# Fitting a nanobody to a carrier domain

How can a binder cover exposed nonpolar side chains without stranding the polar groups among them? This site on a carrier domain-containing protein from Pseudomonadota poses that problem, with aromatic and aliphatic residues lying beside serines, asparagines and charged groups. All structures and binding outcomes here come from computation, not experiment.

Target sequence: MNANQISQIAASVLYLDDVSAIDTGKSLFKEYGMSSLDFVDFTYELKAAANKEFDPDQLWPINTMMNNPSFYAAGAWTDEGRAELVRLFDGHASVPTAPGAEELYALFSVGYVEHRLRAL

Starting nanobody: QVQLQESGGGLVQPGGSLRLSCAASGRTLSRYNMGWFRQAPGKGREFVASITAIDGSTDYTDSVKGRFTISRDNAKNTMYLQMNNLKPEDTATYYCARFWPLTTRYPEANVAHWGQGTQVTVSS

Predicted structure:
């Protein structure tokens, strides 16, 4: 799937009138207010359009990683956790040294989704 | 950006009750996982209660179970914390919080937006 197809699905799920409202570099969570319900619908539509099987947490694994004490402990990413973040965003974005949730959620763009779908 | 405004704090005797409100401007609270945190003087901010967007499932820290109830009124775009049988250890600034989407645990690190806080003082 390309960025235009992904943007069309995002616009539809978010009830936007025009796909041109989607900046492929801006976060669907932060800038466009995608909720958990919207994200589930978005994932469903992506799976159908891409003809691929994956769970929503494979598309956006941040919460699963933050719940894993091998990756995230005592309010901070472990060395192993940061290495997994770097692998997740490799080829799309650089990962801050000590990222908070806001900095990571800012990376969930149409561009990220296009990049991630290639790996799934 | 969503603004969150708490109200309903005050001074109450032990055993008393208060209801806190968190009103949102902008986006509907019911679309987000929401919660309450509190901060006692000299301590870090701690989780109190949460309510999920989809099905309204709730969770509470152990020290408030059976005494506090989180709820929301979608028509008023407002979340509540009903606090019954208040104890001196409940004295704190109470903050409403909106979590990032897809959160299943509610540590402070998962909060996207904070309210300004409202003071609750339980004094004998």
């Amino acid at each position: 799937m390309n960025a235009n197809q992904i943007s069309q699905i995002a616009a539809s799920v978010l009830y936007l009138d025009d796909v041109s409202a989607i900046d492929t570099g801006k976060s669907l969570f932060k800038e466009y207010g995608m909720s958990s319900l919207d994200f589930v619908d978005f994932t469903y539509e992506l799976k159908a359009a891409a003809n691929k099987e994956f769970d929503p947490d494979q598309l956006w694994p941040i919460n699963t990683m933050m719940n894993n004490p091998s990756f995230y402990a005592a309010g901070a990413w472990t060395d192993e956790g940061r290495a997994e973040l770097v692998r997740l965003f490799d080829g799309h974005a650089s990962v801050p040294t000590a990222p908070g949730a806001e900095e990571l959620y800012a990376l969930f763009s149409v561009g990220y989704v296009e990049h991630r779908l290639r790996a799934l | 950006q969503v603004q969150l405004q708490e109200s309903g704090g005050g001074l109450v005797q032990p055993g008393g009750s208060l209801r806190l409100s968190c009103a949102a401007s902008g986006r509907t609270l019911s679309r987000y996982n929401m919660g309450w945190f509190r901060q006692a003087p000299g301590k870090g901010r701690e989780f109190v209660a949460s309510i999920t967007a989809i099905d309204g499932s709730t969770d509470y820290t152990d020290s408030v179970k059976g005494r506090f109830t989180i709820s929301r009124d979608n028509a008023k775009n407002t979340m509540y914390l009903q606090m019954n049988n208040l104890k001196p250890e409940d004295t704190a600034t109470y903050y409403c919080a909106r979590f990032w989407p897809l959160t299943t645990r509610y540590p402070e690190a998962n909060v996207a937006h904070w309210g300004q806080g409202t003071q609750v003082t339980v004094s004998s």

At the start, the binder's CDR1 loop meets target Gly33, Ser35 and Asp38, and CDR2 meets target Leu37. CDR3 spans a mostly helical surface that includes target Phe29, Phe39, Asn63, Asn67 and Tyr105. Each variant is built on the incumbent, the best design so far, and compared with it.

## Ala53→Gly

Would replacing the incumbent with the Ala53→Gly variant improve predicted binding? No, it is a lateral change. Neither residue makes steady contact with the target from this CDR2 position, so the methyl group appears to matter little. The starting design stays.

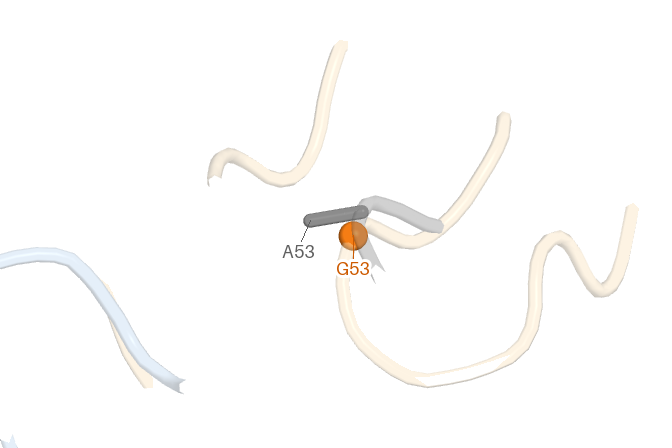
Ala53→Gly has no target residue near enough to draw; close-ups show old side chains in gray, new ones in orange and target residues in blue. Throughout, dashed lines are the polar contacts of just the one model drawn; the text goes by what most predictions agree on, which may be fewer bonds.

## Asn33→Asp, Leu102→Met and Pro107→Thr

Is the variant with Asn33→Asp, Leu102→Met and Pro107→Thr an improvement or a regression? An improvement in predicted binding, and all three mutations carry forward.

In CDR3, binder Met102 keeps leucine's backbone hydrogen bonds to target Ser36 and Asn63, still rests against target Ser36 and Phe39, and now reaches target Val40. Its longer, flexible chain may fit this helical patch better. In CDR1, binder Asp33 gains a faint contact with target Ser36, while CDR3 position 107 has no steady contact before or after. No single mutation can take the credit.

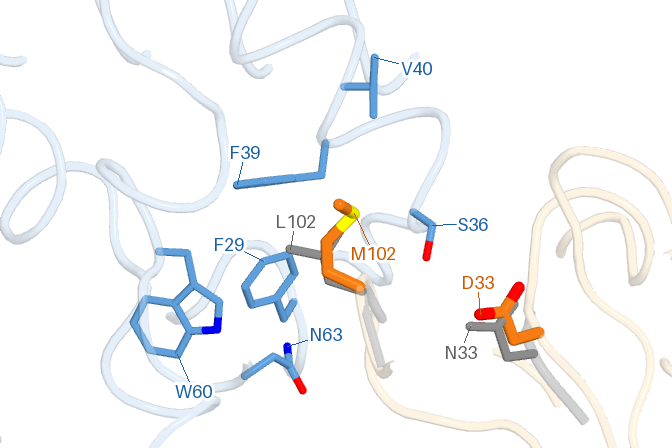
Leu102→Met and Asn33→Asp are shown with target Phe29, Ser36, Phe39, Val40 and Asn63.

## Arg31→Tyr, Pro101→Arg and Met102→Gln

Does combining Arg31→Tyr, Pro101→Arg and Met102→Gln enhance affinity? No, predicted affinity is greatly diminished.

In the incumbent, Arg31 of CDR1 forms a salt bridge with target Asp38, and Pro101 of CDR3 nestles against target Phe29, Ser35, Ser36 and Tyr105. The variant removes that bridge's positive charge and puts polar groups at two packing positions. Either could be costly, but the variant cannot be placed reliably, so its contacts are unknown.

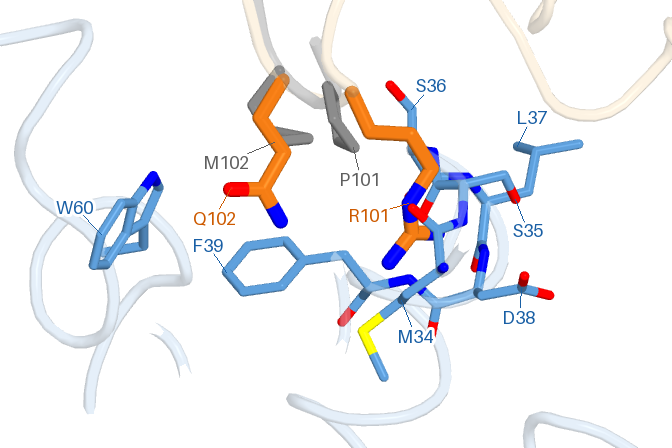
Pro101→Arg and Met102→Gln are overlaid on the incumbent's pose, near target Ser35, Ser36, Asp38 and Phe39.

## Ala53→Gly on the updated incumbent

If this incumbent carried Ala53→Gly, would it hold the target more firmly? No, its predicted grip is about the same. Position 53 still lacks a steady partner. Elsewhere, binder Asp33 gains a hydrogen bond to target Ser36 and binder Ile54 settles against the same serine, without evident benefit. Alanine stays.

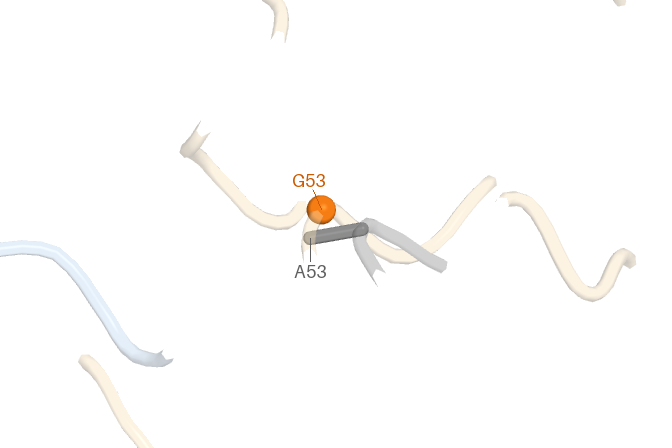
Ala53→Gly is shown with no target residue within drawing distance.

## Tyr32→Phe

How would Tyr32→Phe change engagement with the target? It strengthens predicted engagement, and this variant becomes the incumbent.

The CDR1 ring still lies against target Ser35, but the hydrogen bond to the backbone of target Gly33 is gone. A hydroxyl must give up water to enter an interface, and perhaps this bond does not repay that cost.

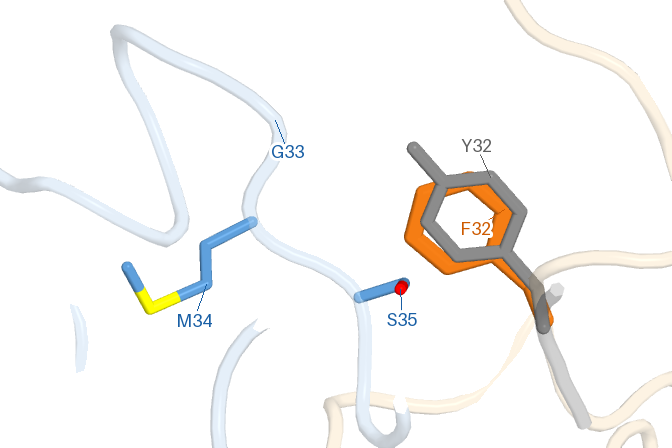
Tyr32→Phe is shown beside target Gly33, Met34 and Ser35.

## Ala109→Asn

Would dropping Ala109→Asn from consideration mean missing a better binder? No, it is predicted to bind about the same. This CDR3 alanine only grazes target Met66, Tyr72 and Ala101, and asparagine adds an equally light touch on target Gly75. The position seems peripheral, and alanine stays.

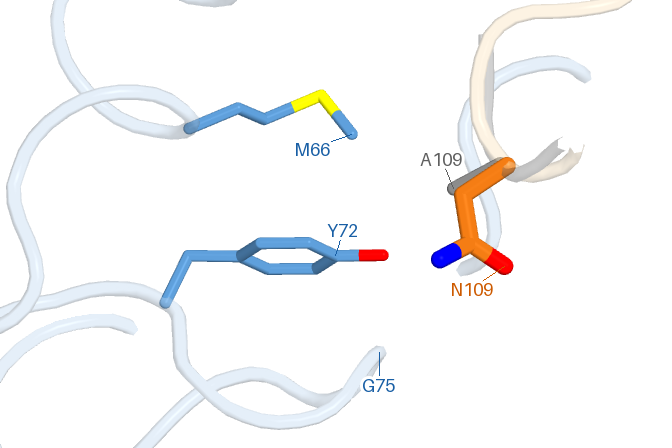
Ala109→Asn is shown with target Met66, Tyr72 and Gly75.

## Arg105→Val

Would switching to the Arg105→Val variant improve binding? No, the prediction is a sideways move. Binder Arg105 in CDR3 leans on target Asn67, which the shorter valine scarcely reaches. Neither the charge nor the close contact appears essential, though the incumbent keeps arginine.

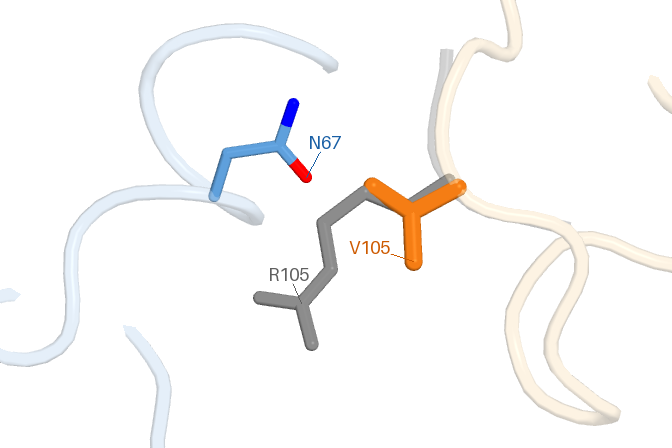
Arg105→Val is shown beside target Asn67.

## Arg105→Tyr

For binding, is Arg105→Tyr a step forward or back? A large predicted step back. The new tyrosine lies against target Asn67, as arginine does, so the contacts do not explain the loss. Since valine is tolerated, one possibility is that a broad, rigid ring fits poorly here.

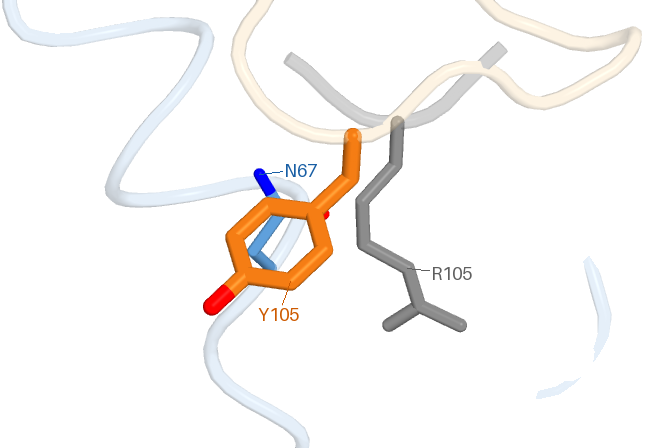
Arg105→Tyr is shown beside target Asn67.

## Arg31→Tyr

Does Arg31→Tyr alone enhance affinity over the incumbent? No, predicted affinity is diminished. The salt bridge to target Asp38 gives way to a glancing contact with target Ser35. A neutral ring cannot balance a carboxylate's charge, and this isolated mutation suggests that the pairing matters.

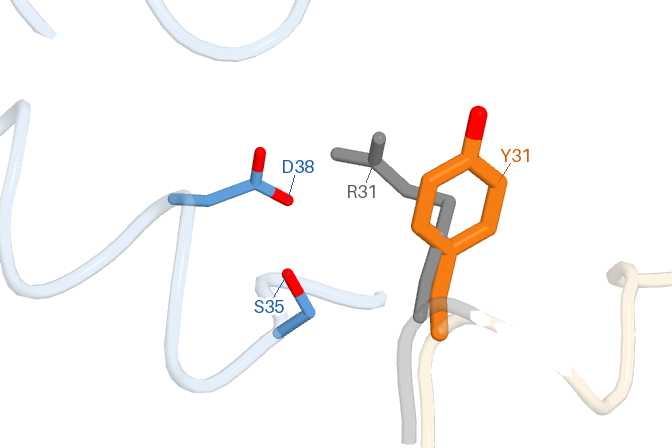
Arg31→Tyr is shown with target Ser35 and Asp38.

## Arg27→Lys

With Arg27→Lys, would the binder hold on more firmly? No, it is expected to hold about as firmly as before, and the incumbent stands.

Binder Arg27 in CDR1 rests on target Gly33, hydrogen-bonds to its backbone and forms a salt bridge with target Asp38. Lysine keeps the charge but none of these contacts, which suggests that they bring little net benefit.

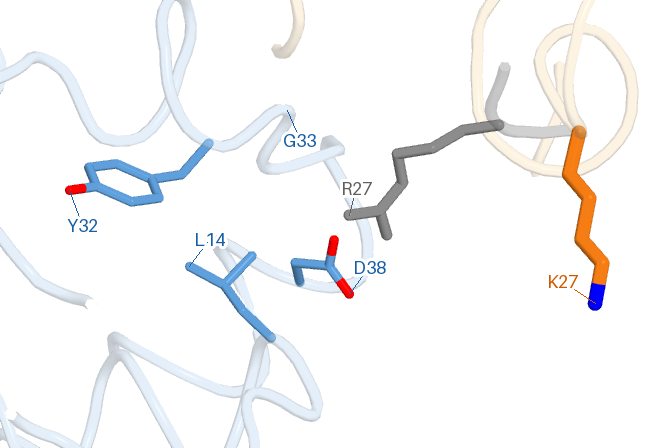
Arg27→Lys is shown with target Leu14, Tyr32, Gly33 and Asp38.

## Arg27→Val

What would Arg27→Val do to engagement? It strengthens modelled engagement, and the mutation joins the incumbent.

Valine gives up the same contacts as lysine and makes no steady new ones, so contacts cannot explain the difference. Binder Arg31 may be partner enough for target Asp38, while a short, branched residue might favor a useful CDR1 shape.

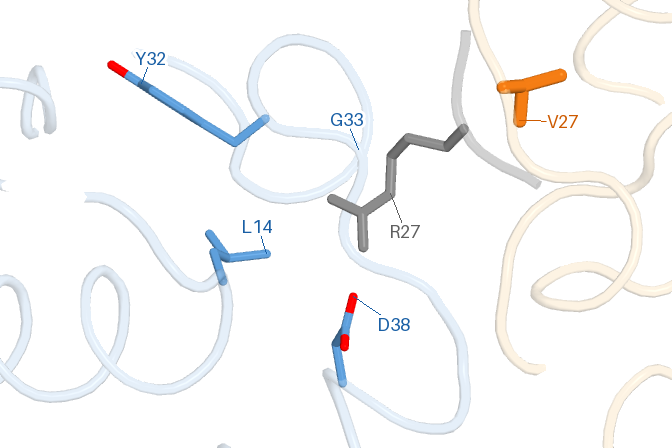
Arg27→Val is shown with target Leu14, Tyr32, Gly33 and Asp38.

## Pro101→Asp, Thr104→Ile and Ala109→Leu

Would passing over Pro101→Asp, Thr104→Ile and Ala109→Leu together mean missing a better binder? No, predicted binding declines sharply.

No dependable complex emerges, leaving only the old CDR3 contacts as clues. Aspartate would bring a charge near target Phe29 and Tyr105, isoleucine lacks a hydroxyl to reproduce threonine's hydrogen bond to target Asn67, and leucine adds bulk at the rim. Their effects cannot be separated.

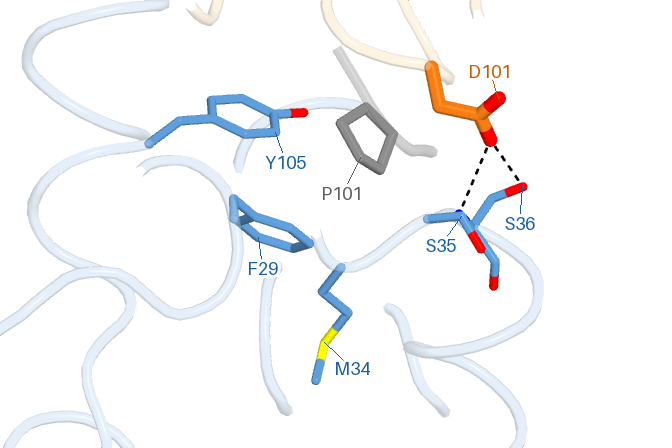
Pro101→Asp is shown with target Phe29, Met34, Ser35, Ser36 and Tyr105.

## Asn110→Leu

Would trading the incumbent for Asn110→Leu improve binding? No, it is a predicted setback.

The CDR3 asparagine only brushes target Asn63 and Met66, whereas leucine presses against both. Meanwhile, binder Met102 loses its packing against target Ser36. Closer contact at one point may unseat another part of the same loop.

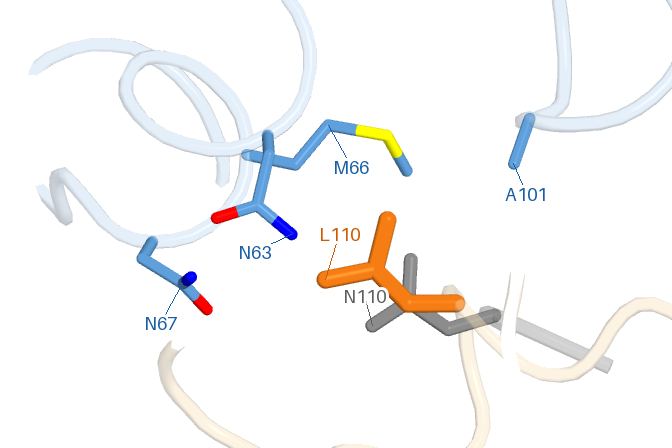
Asn110→Leu is shown with target Asn63, Met66, Asn67 and Ala101.

## Pro101→His, Thr103→Ile and Asn110→Phe

Do Pro101→His, Thr103→Ile and Asn110→Phe amount to an improvement or a regression? A large regression in computed binding.

Binder His101 keeps contact with target Phe29 and Tyr105, including a hydrogen bond to the latter, but exchanges target Ser35 for Phe39. Binder Ile103 loses a faint touch on target Tyr105, and binder Phe110 lies against target Asn63, Met66 and Asn67. Even CDR1 gains contacts, with target Met34, Ser36 and Leu37. The added bulk may shift the binder into a poorer fit, though no one mutation can be blamed.

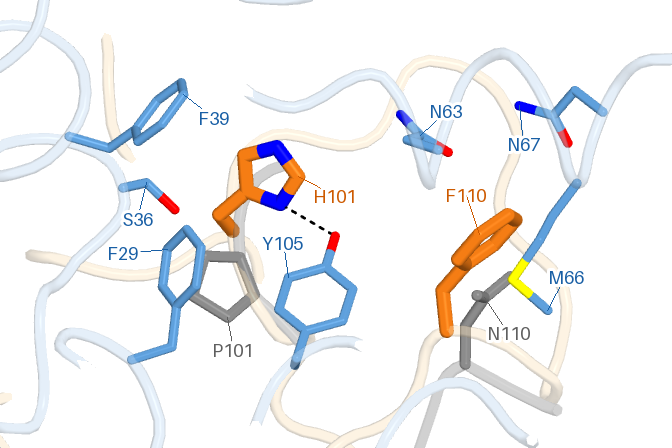
Pro101→His and Asn110→Phe are shown with target Phe29, Phe39, Asn63, Met66, Asn67 and Tyr105.

## Arg31→Phe, Arg105→Glu and Asn110→Val

Is affinity enhanced by Arg31→Phe, Arg105→Glu and Asn110→Val together? No, it is predicted to fall steeply.

The variant's placement is uncertain. Phenylalanine cannot keep the salt bridge to target Asp38, and glutamate replaces an arginine that now hydrogen-bonds to the backbone of target Asn67. Valine removes a polar group near target Asn63. Any of these could contribute.

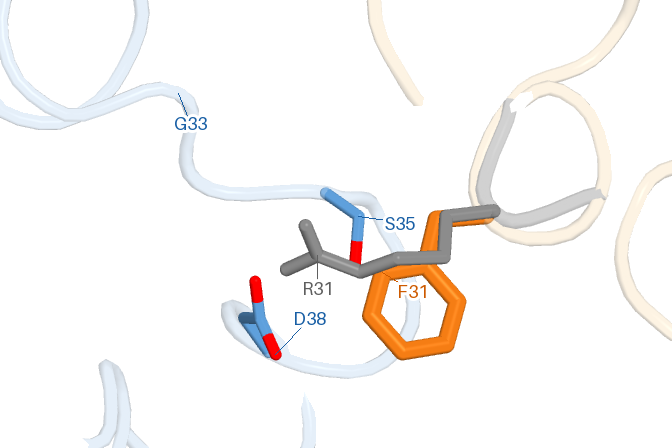
Arg31→Phe is overlaid on the incumbent's pose, beside target Gly33, Ser35 and Asp38.

## Arg31→Trp, Pro101→Thr and Thr104→Ser

Would Arg31→Trp, Pro101→Thr and Thr104→Ser give a firmer hold? No, the predicted hold is far weaker, with no trustworthy bound arrangement.

Serine could in principle preserve the hydrogen bond to target Asn67. Losing both the charge facing target Asp38 and the proline ring against target Phe29 and Tyr105 seems a likelier cause, although this variant cannot establish that.

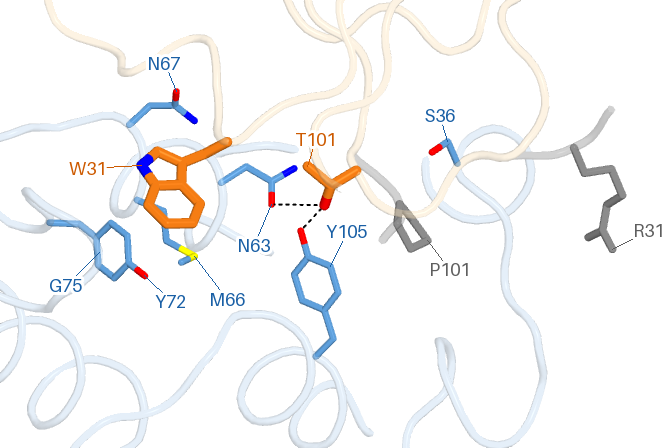
Pro101→Thr and Arg31→Trp are shown with target Ser36, Asn63, Met66, Asn67 and Tyr105.

## Pro101→Ile

How does Pro101→Ile alone affect engagement? It weakens predicted engagement.

Isoleucine still meets target Phe29 but trades target Ser35 and Tyr105 for Phe39 and Asn63, losing the backbone hydrogen bond to that tyrosine. Binder Met102 loses its own backbone bond to target Ser36 and its packing against target Ser36 and Phe39. New backbone bonds from binder Arg31 to target Ser36 and Leu37 apparently do not compensate. Nonpolar character seems insufficient here, and proline's constrained backbone may also position its neighbor.

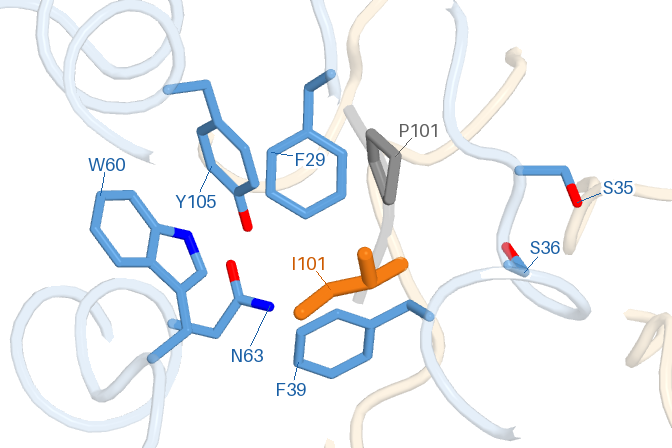
Pro101→Ile is shown with target Phe29, Ser35, Ser36, Phe39, Asn63 and Tyr105.

## What this target wants

The best design carries Arg27→Val, Tyr32→Phe, Asn33→Asp, Leu102→Met and Pro107→Thr. It is predicted to bind far better than the starting nanobody, with a confidently modelled interface.

Final sequence: QVQLQESGGGLVQPGGSLRLSCAASGVTLSRFDMGWFRQAPGKGREFVASITAIDGSTDYTDSVKGRFTISRDNAKNTMYLQMNNLKPEDTATYYCARFWPMTTRYTEANVAHWGQGTQVTVSS

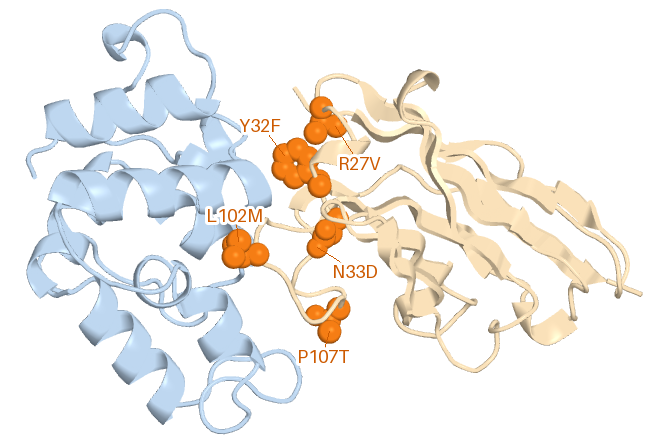
The final complex shows the target in pale blue and the binder in pale orange, with mutated side chains as orange spheres.

The predictions favor a CDR3 built around Trp100, Pro101 and Met102. The tryptophan, never varied, spreads across target Lys30, Ala101, Glu102 and Tyr105. The compact proline fits against target Phe29, Ser35 and Tyr105, and every variant replacing it fares worse. The methionine, adopted alongside two other mutations, offers a flexible nonpolar chain to target Phe39 and a backbone bond to target Ser36. Binder Thr104 and Arg105 supply hydrogen bonds to target Asn67, although valine substitutes for that arginine about equally well.

In CDR1, the predictions favor a positive Arg31 opposite target Asp38, phenylalanine over tyrosine at position 32, and valine over a long cation at position 27. In CDR2, the unvaried Ile54 gives target Leu37 a nonpolar partner.

They argue against aromatic residues at binder position 31, tyrosine at 105 and nonpolar bulk at 110. Added contacts alone are a poor guide, especially when they disturb the seating of binder Pro101 and Met102.